The starting design is a 76-residue minibinder that lays its first and third helices against a largely hydrophobic, helical surface of GrpE from Gammaproteobacteria.

Target sequence: MSNDVKRNEQVDELKEAAEASGEEVQGGEPQAEQGEVSELDALKSQVQEFQEQMLRSQAEMQNVRRRAEIDVEKAHKFALEKFVKELLPVADSLEKAVESTEGQGNAGELVASIRQGVEMTLSLFVSSLKKFNVEPLNPVGEPFDPQQHEAMSMVPAPDAEPNSVVAVVQKGYLLNGRVVRPAMVVVAKAQDAPKIDEQA

Starting binder: SEIEKKLRFYAKAILDAMRLQYRLIKEEMKENGIDFSELEEYFEKSFKRMQKALANNNFEEFDKIWKKAFEYLAKV

Computed backbone of the complex, before any changes:
């Protein structure tokens, strides 16, 4: 039987046991009065036990509610992160468009106007992302950090510090300081220590 | 032509980004309880016209609509 049913049965059993003890032991009032006092103490104990169990149940409900509130907050953070991930390809596309306008000669006023529009739109978009605590991760010249960067390749770069980022192929992004997408980087190859020739 | 391919690429990048920028602003206004309905009607009409202009390779029409919509988007 469940704990709730067991406790209801326990109350019924206590009354039944008190009746058997207080009413069947002796036929005089002293035995009935002793049985009544014993039943009163047993009932007081039962009340205290139910009160303690009620407090445990209330605490458990508060824990369940707190867990539910945490789960709702996680769901909101997941939805926000998923939405931000939809924005990143658009930021990438704008950046590629800006890069490609530098390689295309002026073909006229219209091309120049729309090219300027790409640059202005990128600037506005980045500013809006910052309002939502979405920040770009562009670690050129910084040490490689496997928590925030993903190395696409390692290249010899004698002018760069070993194990540093020499190029960013695709910017990463942070949301409220957490990595939503790592930066895709090219890392400077670590140099081997020079060998020391020893003679026997 | 190669010029038309570039113009289409630039215009699509602008349109996609401005549609998403609009969604960001709309969500921000909704969270703050600010009525966005008049600007919403304007932006939705503007994006439809930009998309139609892009589909017809009418980049002069696209450019005119874009510039005006960008002014409003930047004020928010």
């Amino acid at each position: 039987m469940s704990n709730d049913v067991k406790r209801n049965e326990q109350v019924d059993e206590l009354k039944e046991a008190a009746e058997a003890s207080g009413e069947e032991v002796q036929g005089g009032e002293p035995q009935a009065e002793q049985g009544e006092v014993s039943e009163l103490d047993a009932l007081k104990s039962q009340v205290q036990e139910f009160q303690e169990q009620m407090l445990r149940s209330q605490a458990e409900m508060q824990n369940v509610r707190r867990r539910a509130e945490i789960d709702v907050e996680k769901a909101h953070k997941f939805a926000l992160e998923k939405f931000v991930k939809e924005l990143l390809p658009v930021a990438d596309s704008l950046e590629k468009a800006v890069e490609s306008t530098e390689g295309q000669g002026n073909a006229g006023e219209l091309v120049a106007s729309i090219r300027q529009g790409v640059e202005m739109t990128l600037s506005l978009f980045v500013s809006s992302l910052k309002k939502f605590n979405v920040e770009p991760l562009n670690p050129v010249g910084e040490p490689f950090d496997p928590q925030q960067h993903e190395a696409m390749s390692m290249v010899p770069a004698p002018d760069a510090e070993p194990n540093s980022v020499v190029a960013v192929v695709q910017k990463g992004y942070l949301l409220n300081g957490r990595v939503v997408r790592p930066a895709m980087v090219v890392v400077a190859k670590a140099q081997d220590a020079p060998k020391i020739d020893e003679q026997a | 032509s190669e010029i038309e391919k570039k113009l289409r690429f630039y215009a699509k990048a602008i349109l996609d980004a401005m549609r998403l920028q609009y969604r960001l602003i709309k969500e921000e206004m909704k969270e703050n309880g600010i009525d966005f309905s008049e600007l919403e009607e304007y932006f939705e009409k503007s994006f439809k016209r930009m998309q139609k202009a892009l589909a017809n390779n009418n980049f002069e029409e696209f450019d005119k609509i874009w510039k005006k919509a960008f002014e409003y988007l930047a004020k928010v």

Binder helix 1 runs from target V111 and I114 at one end to F83 and F132 at the other, while helix 3 follows the target from L110 to L124. All structures and binding effects here are computed, and none has been measured. Each change is on the binder, and each mutant is built from and compared with the best design so far, the working design.

The predicted effect of I14->V + L24->K + F59->K on binding is a reduction. Binder I14 sits against target G117 and V118, L24 nestles among F83, L87 and F132, and F59 only grazes L110 and I114. The mutant cannot be placed reliably, so its contacts are unknown, but a lysine in L24's greasy site is a plausible culprit.

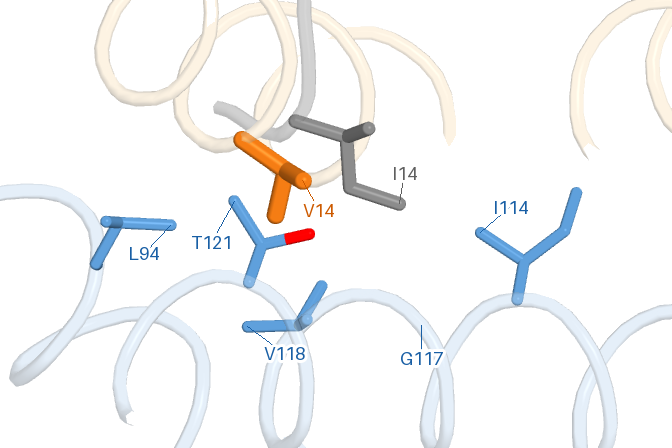
I14->V overlaid on the earlier pose near target G117 and V118, with the old side chain gray, the new one orange and target residues blue. Only one of the repeated predictions is pictured each time, with dashes for its possible hydrogen bonds; only those that persist from model to model count as bonds in the text.

For F9->L + A74->M, the predicted call is reduced binding. Binder F9 rests on target K96 and A97, and A74 just reaches L124. No dependable pose emerges. Leucine may cover less surface than the ring, or methionine may crowd its neighbours.

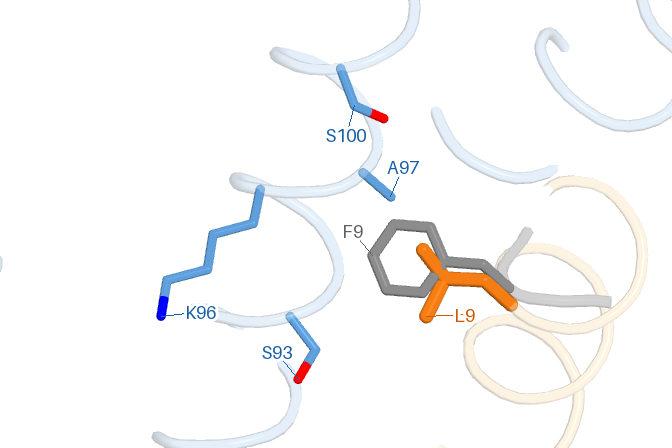
F9->L beside target K96 and A97.

I3->W + I14->E + A17->Y leaves predicted affinity diminished. Binder I3 only brushes target V111, whereas I14 lies against G117 and V118, and A17 against L94. The mutant's placement is uncertain, though burying a carboxylate and fitting a large ring into alanine's space both look costly.

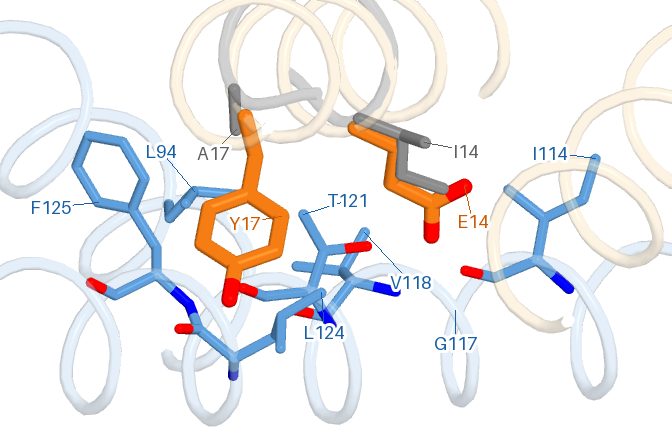
A17->Y and I14->E overlaid on the earlier pose, near target L94, G117 and V118.

With L7->M + R23->M + F70->S, modelled binding is down. Originally, binder L7 meets target V111 and I114, R23 lies on F83 and pairs with E86, and F70 covers M120 and L124. There is no trustworthy new pose, but methionine cannot make that salt bridge, and serine offers little to replace an aromatic face.

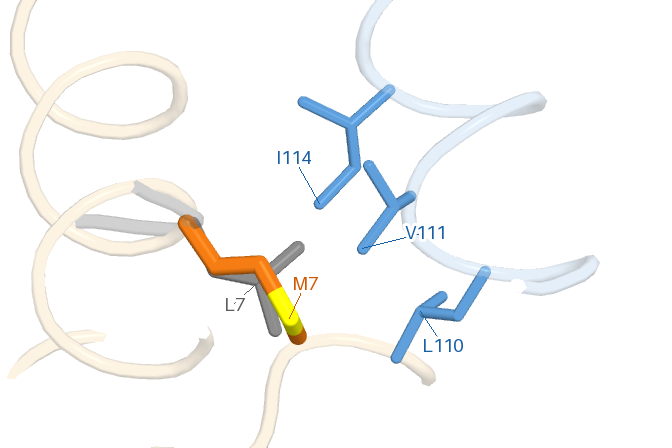
L7->M beside target L110, V111 and I114.

The computed effect of D63->H + L73->E is a loss of binding. Binder D63 hydrogen-bonds to target S113 while touching L110 and I114, and L73 contacts L124. The model settles on no clear arrangement. Histidine might disturb the hydrogen bond, and glutamate is a poor partner for leucine.

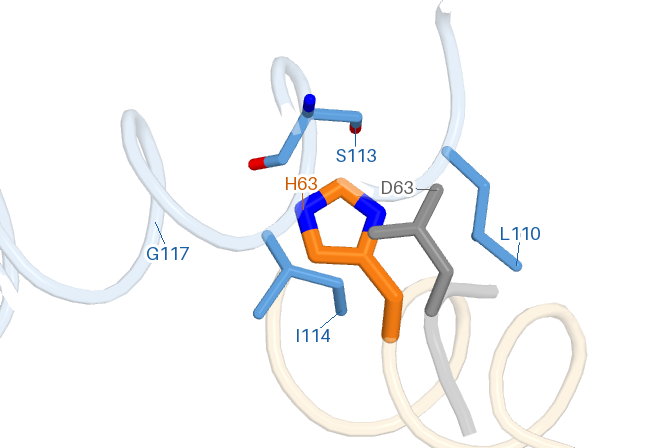
D63->H near target L110, S113 and I114.

On A17->R + E60->I, the prediction is weaker binding. Binder A17 faces target L94, and E60 leans on L110. Without a credible pose the cause is a guess, but a long, charged arginine seems ill suited to the nonpolar surface around L94.

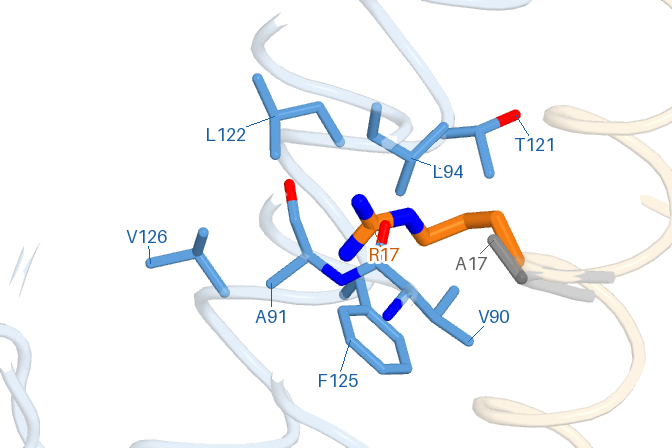
A17->R overlaid on the earlier pose among target V90, L94 and F125.

D16->N + F59->Q + D63->F has lower expected affinity than the working design. Binder D16 skims target V90, and F59 skims L110 and I114. Phenylalanine at 63 cannot keep the side-chain hydrogen bond to target S113, which may matter, although this complex is too uncertain to read.

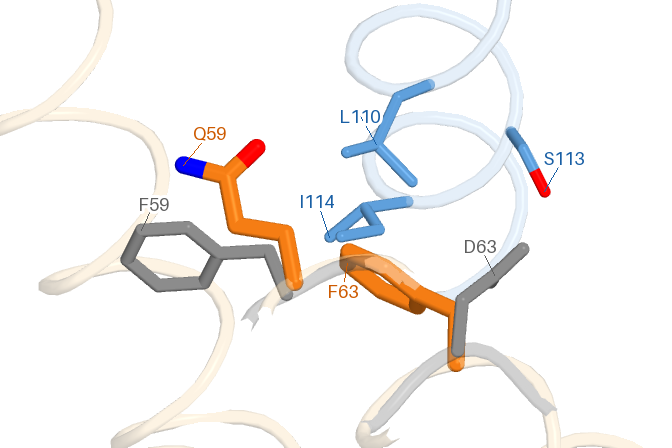
D63->F and F59->Q overlaid on the earlier pose beside target L110, S113 and I114.

A17->F + A74->M sends predicted binding down. Both alanines, one against target L94 and one just touching L124, become bulkier, and no convincing pose results. Since phenylalanine is nonpolar, size could be the problem at 17, but A74->M may share the blame.

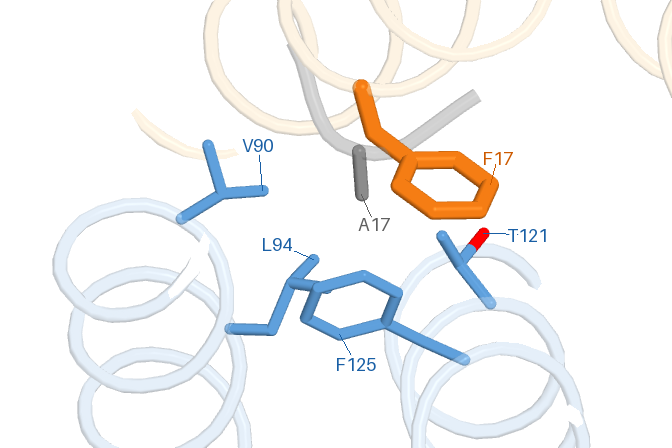
A17->F among target V90, L94 and F125.

Judged against the working design, Y10->F + F70->A is predicted to reduce binding. Binder Y10 sits among target A97, T101, I114 and V118 and loses only its hydroxyl, while F70 loses the whole ring covering M120 and L124. The latter looks the larger loss, though no reliable structure confirms it.

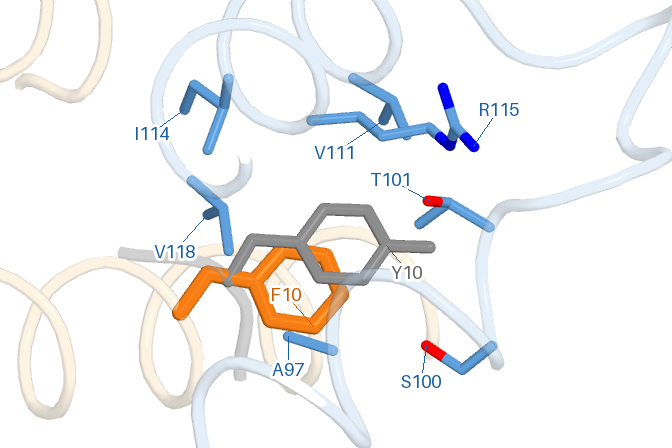
Y10->F among target A97, T101, I114 and V118.

For F9->K + A11->S + V76->A, the computed verdict is weaker binding. Binder A11 and V76 make only glancing contact with target I114 and K131, respectively. The new placement is unresolved, but suspicion falls on removing the F9 ring from target K96 and A97.

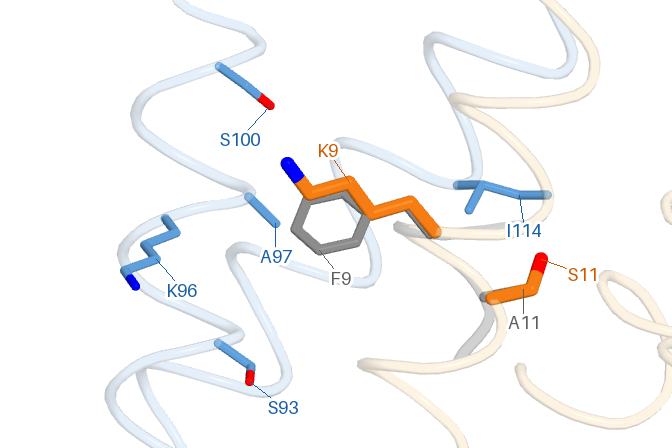
F9->K and A11->S near target K96, A97 and I114.

A17->L + Q21->T + F70->S comes out with diminished predicted affinity. It adds bulk against target L94, shortens binder Q21, which touches L124 and hydrogen-bonds to S128, and strips the ring off M120 and L124. With no firm pose, these possible costs cannot be separated.

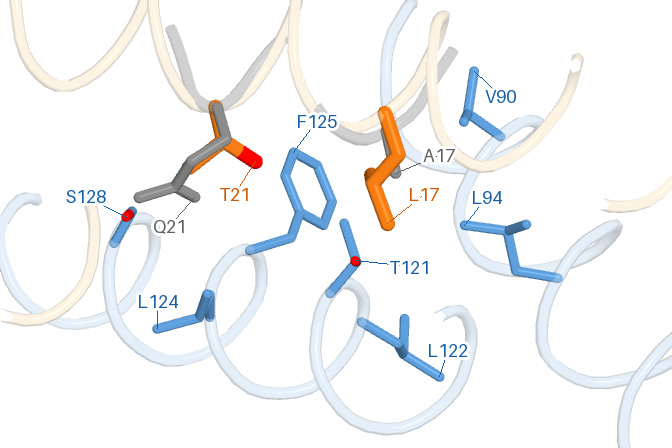
A17->L and Q21->T near target L94, L124 and S128.

With Y10->M + Q21->I, modelled binding is up by a large margin. Binder M10 keeps tyrosine's contacts with target T101, I114 and V118, trading A97 for R115. I21 gives up the S128 hydrogen bond but holds L124 and adds F125. Elsewhere, binder A13 gains target L94, while L24 loses L87. Flexible methionine and nonpolar isoleucine probably seat the helix better on this hydrophobic face, though neither is tested alone. This becomes the working design.

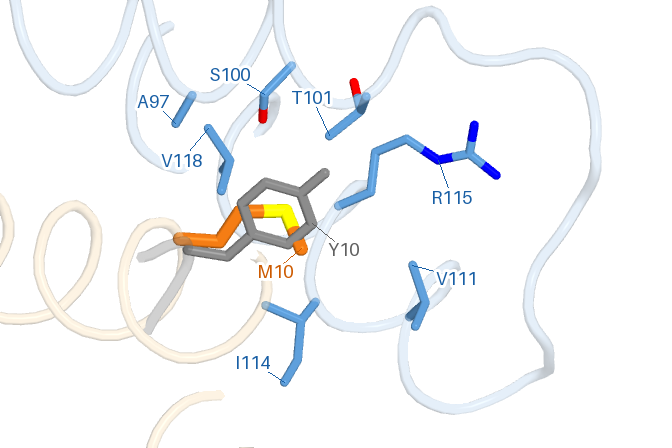
Y10->M among target T101, I114, R115 and V118.

The predicted effect of E28->Y + A74->K on that new design is a reduction in binding. Binder position 28 swaps a faint touch on target K131 for one on F132, and position 74 has no steady contact before or after. Binder F59 gains target L110. These contacts do not explain the drop, and the mutant is set aside.

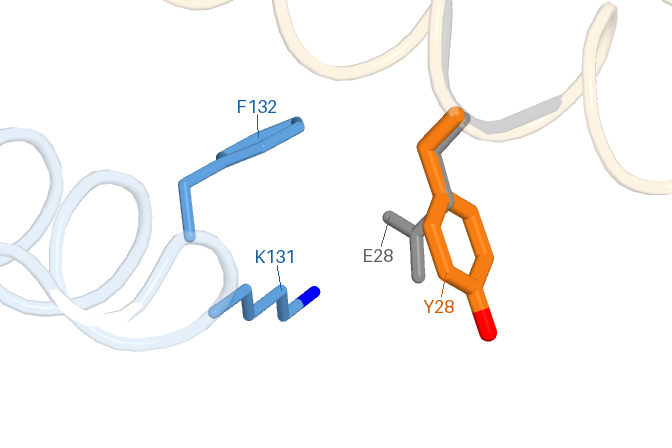
E28->Y beside target K131 and F132.

For M18->Q + L20->A + E28->Y, the predicted call is enhanced binding. Binder position 18 grazes target T121 either way. A20 keeps V90 and F125 but releases L87, and Y28 now rests properly against F132. Binder L24 picks up target L87 and F125, and R23 re-forms its salt bridge with E86, while L73 leaves L124. Since E28->Y also appears in the previous mutant, context evidently matters: perhaps a smaller residue at 20 lets this end of the helix settle closer. All three changes join the working design.

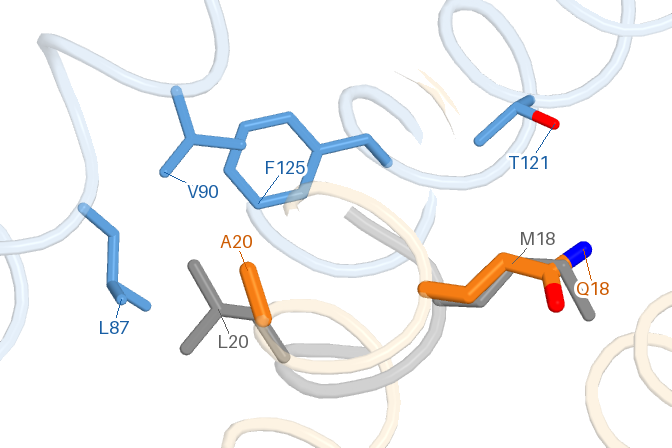
L20->A and M18->Q near target L87, V90, T121 and F125.

K6->L + R23->V retains about the same predicted affinity. Binder K6 only brushes target S100 and Q104, whereas L6 sits against S100. V23 keeps F83 but forfeits the E86 salt bridge. Binder M10 gains target V111, and L7 loses I114. The gains and losses may cancel, or may all be minor, and the working design stays as it is.

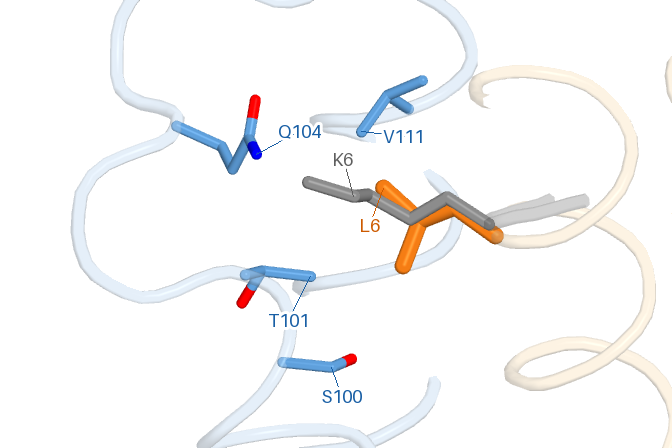
K6->L beside target S100 and Q104.

The best design overall carries Y10->M + M18->Q + L20->A + Q21->I + E28->Y. It has a confidently modelled interface and is predicted to bind far better than the start.

Final binder: SEIEKKLRFMAKAILDAQRAIYRLIKEYMKENGIDFSELEEYFEKSFKRMQKALANNNFEEFDKIWKKAFEYLAKV

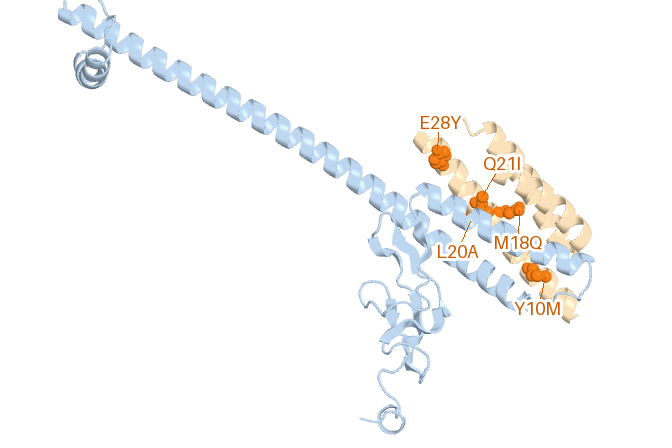
The whole final complex, with the target pale blue, the binder pale orange and side chains that differ from the start as orange spheres.

Against this target, the predictions favor a long nonpolar stripe on binder helix 1, with side chains sized to fit. That means L7, M10 and I14 along target V111 to V118, a ring at 9 over K96 and A97, and I21 on L124 and F125. Alanines at binder 13, 17 and 20 face target V90 and L94, while L24 fills the patch around F83, L87 and F132, with Y28 alongside. On helix 3, the favored design keeps aromatic F70 over target M120 and L124. Polar contacts flank this core: binder D63 and K67 with target S113, E31 with H76, and R23 with E86, although that salt bridge appears dispensable alongside K6->L.

The predictions argue against bulk at binder 17, charge at 14 or 24, loss of the rings at 9 or 70, and a ring in place of D63. Each of these warnings is an inference, because every mutant carries more than one change.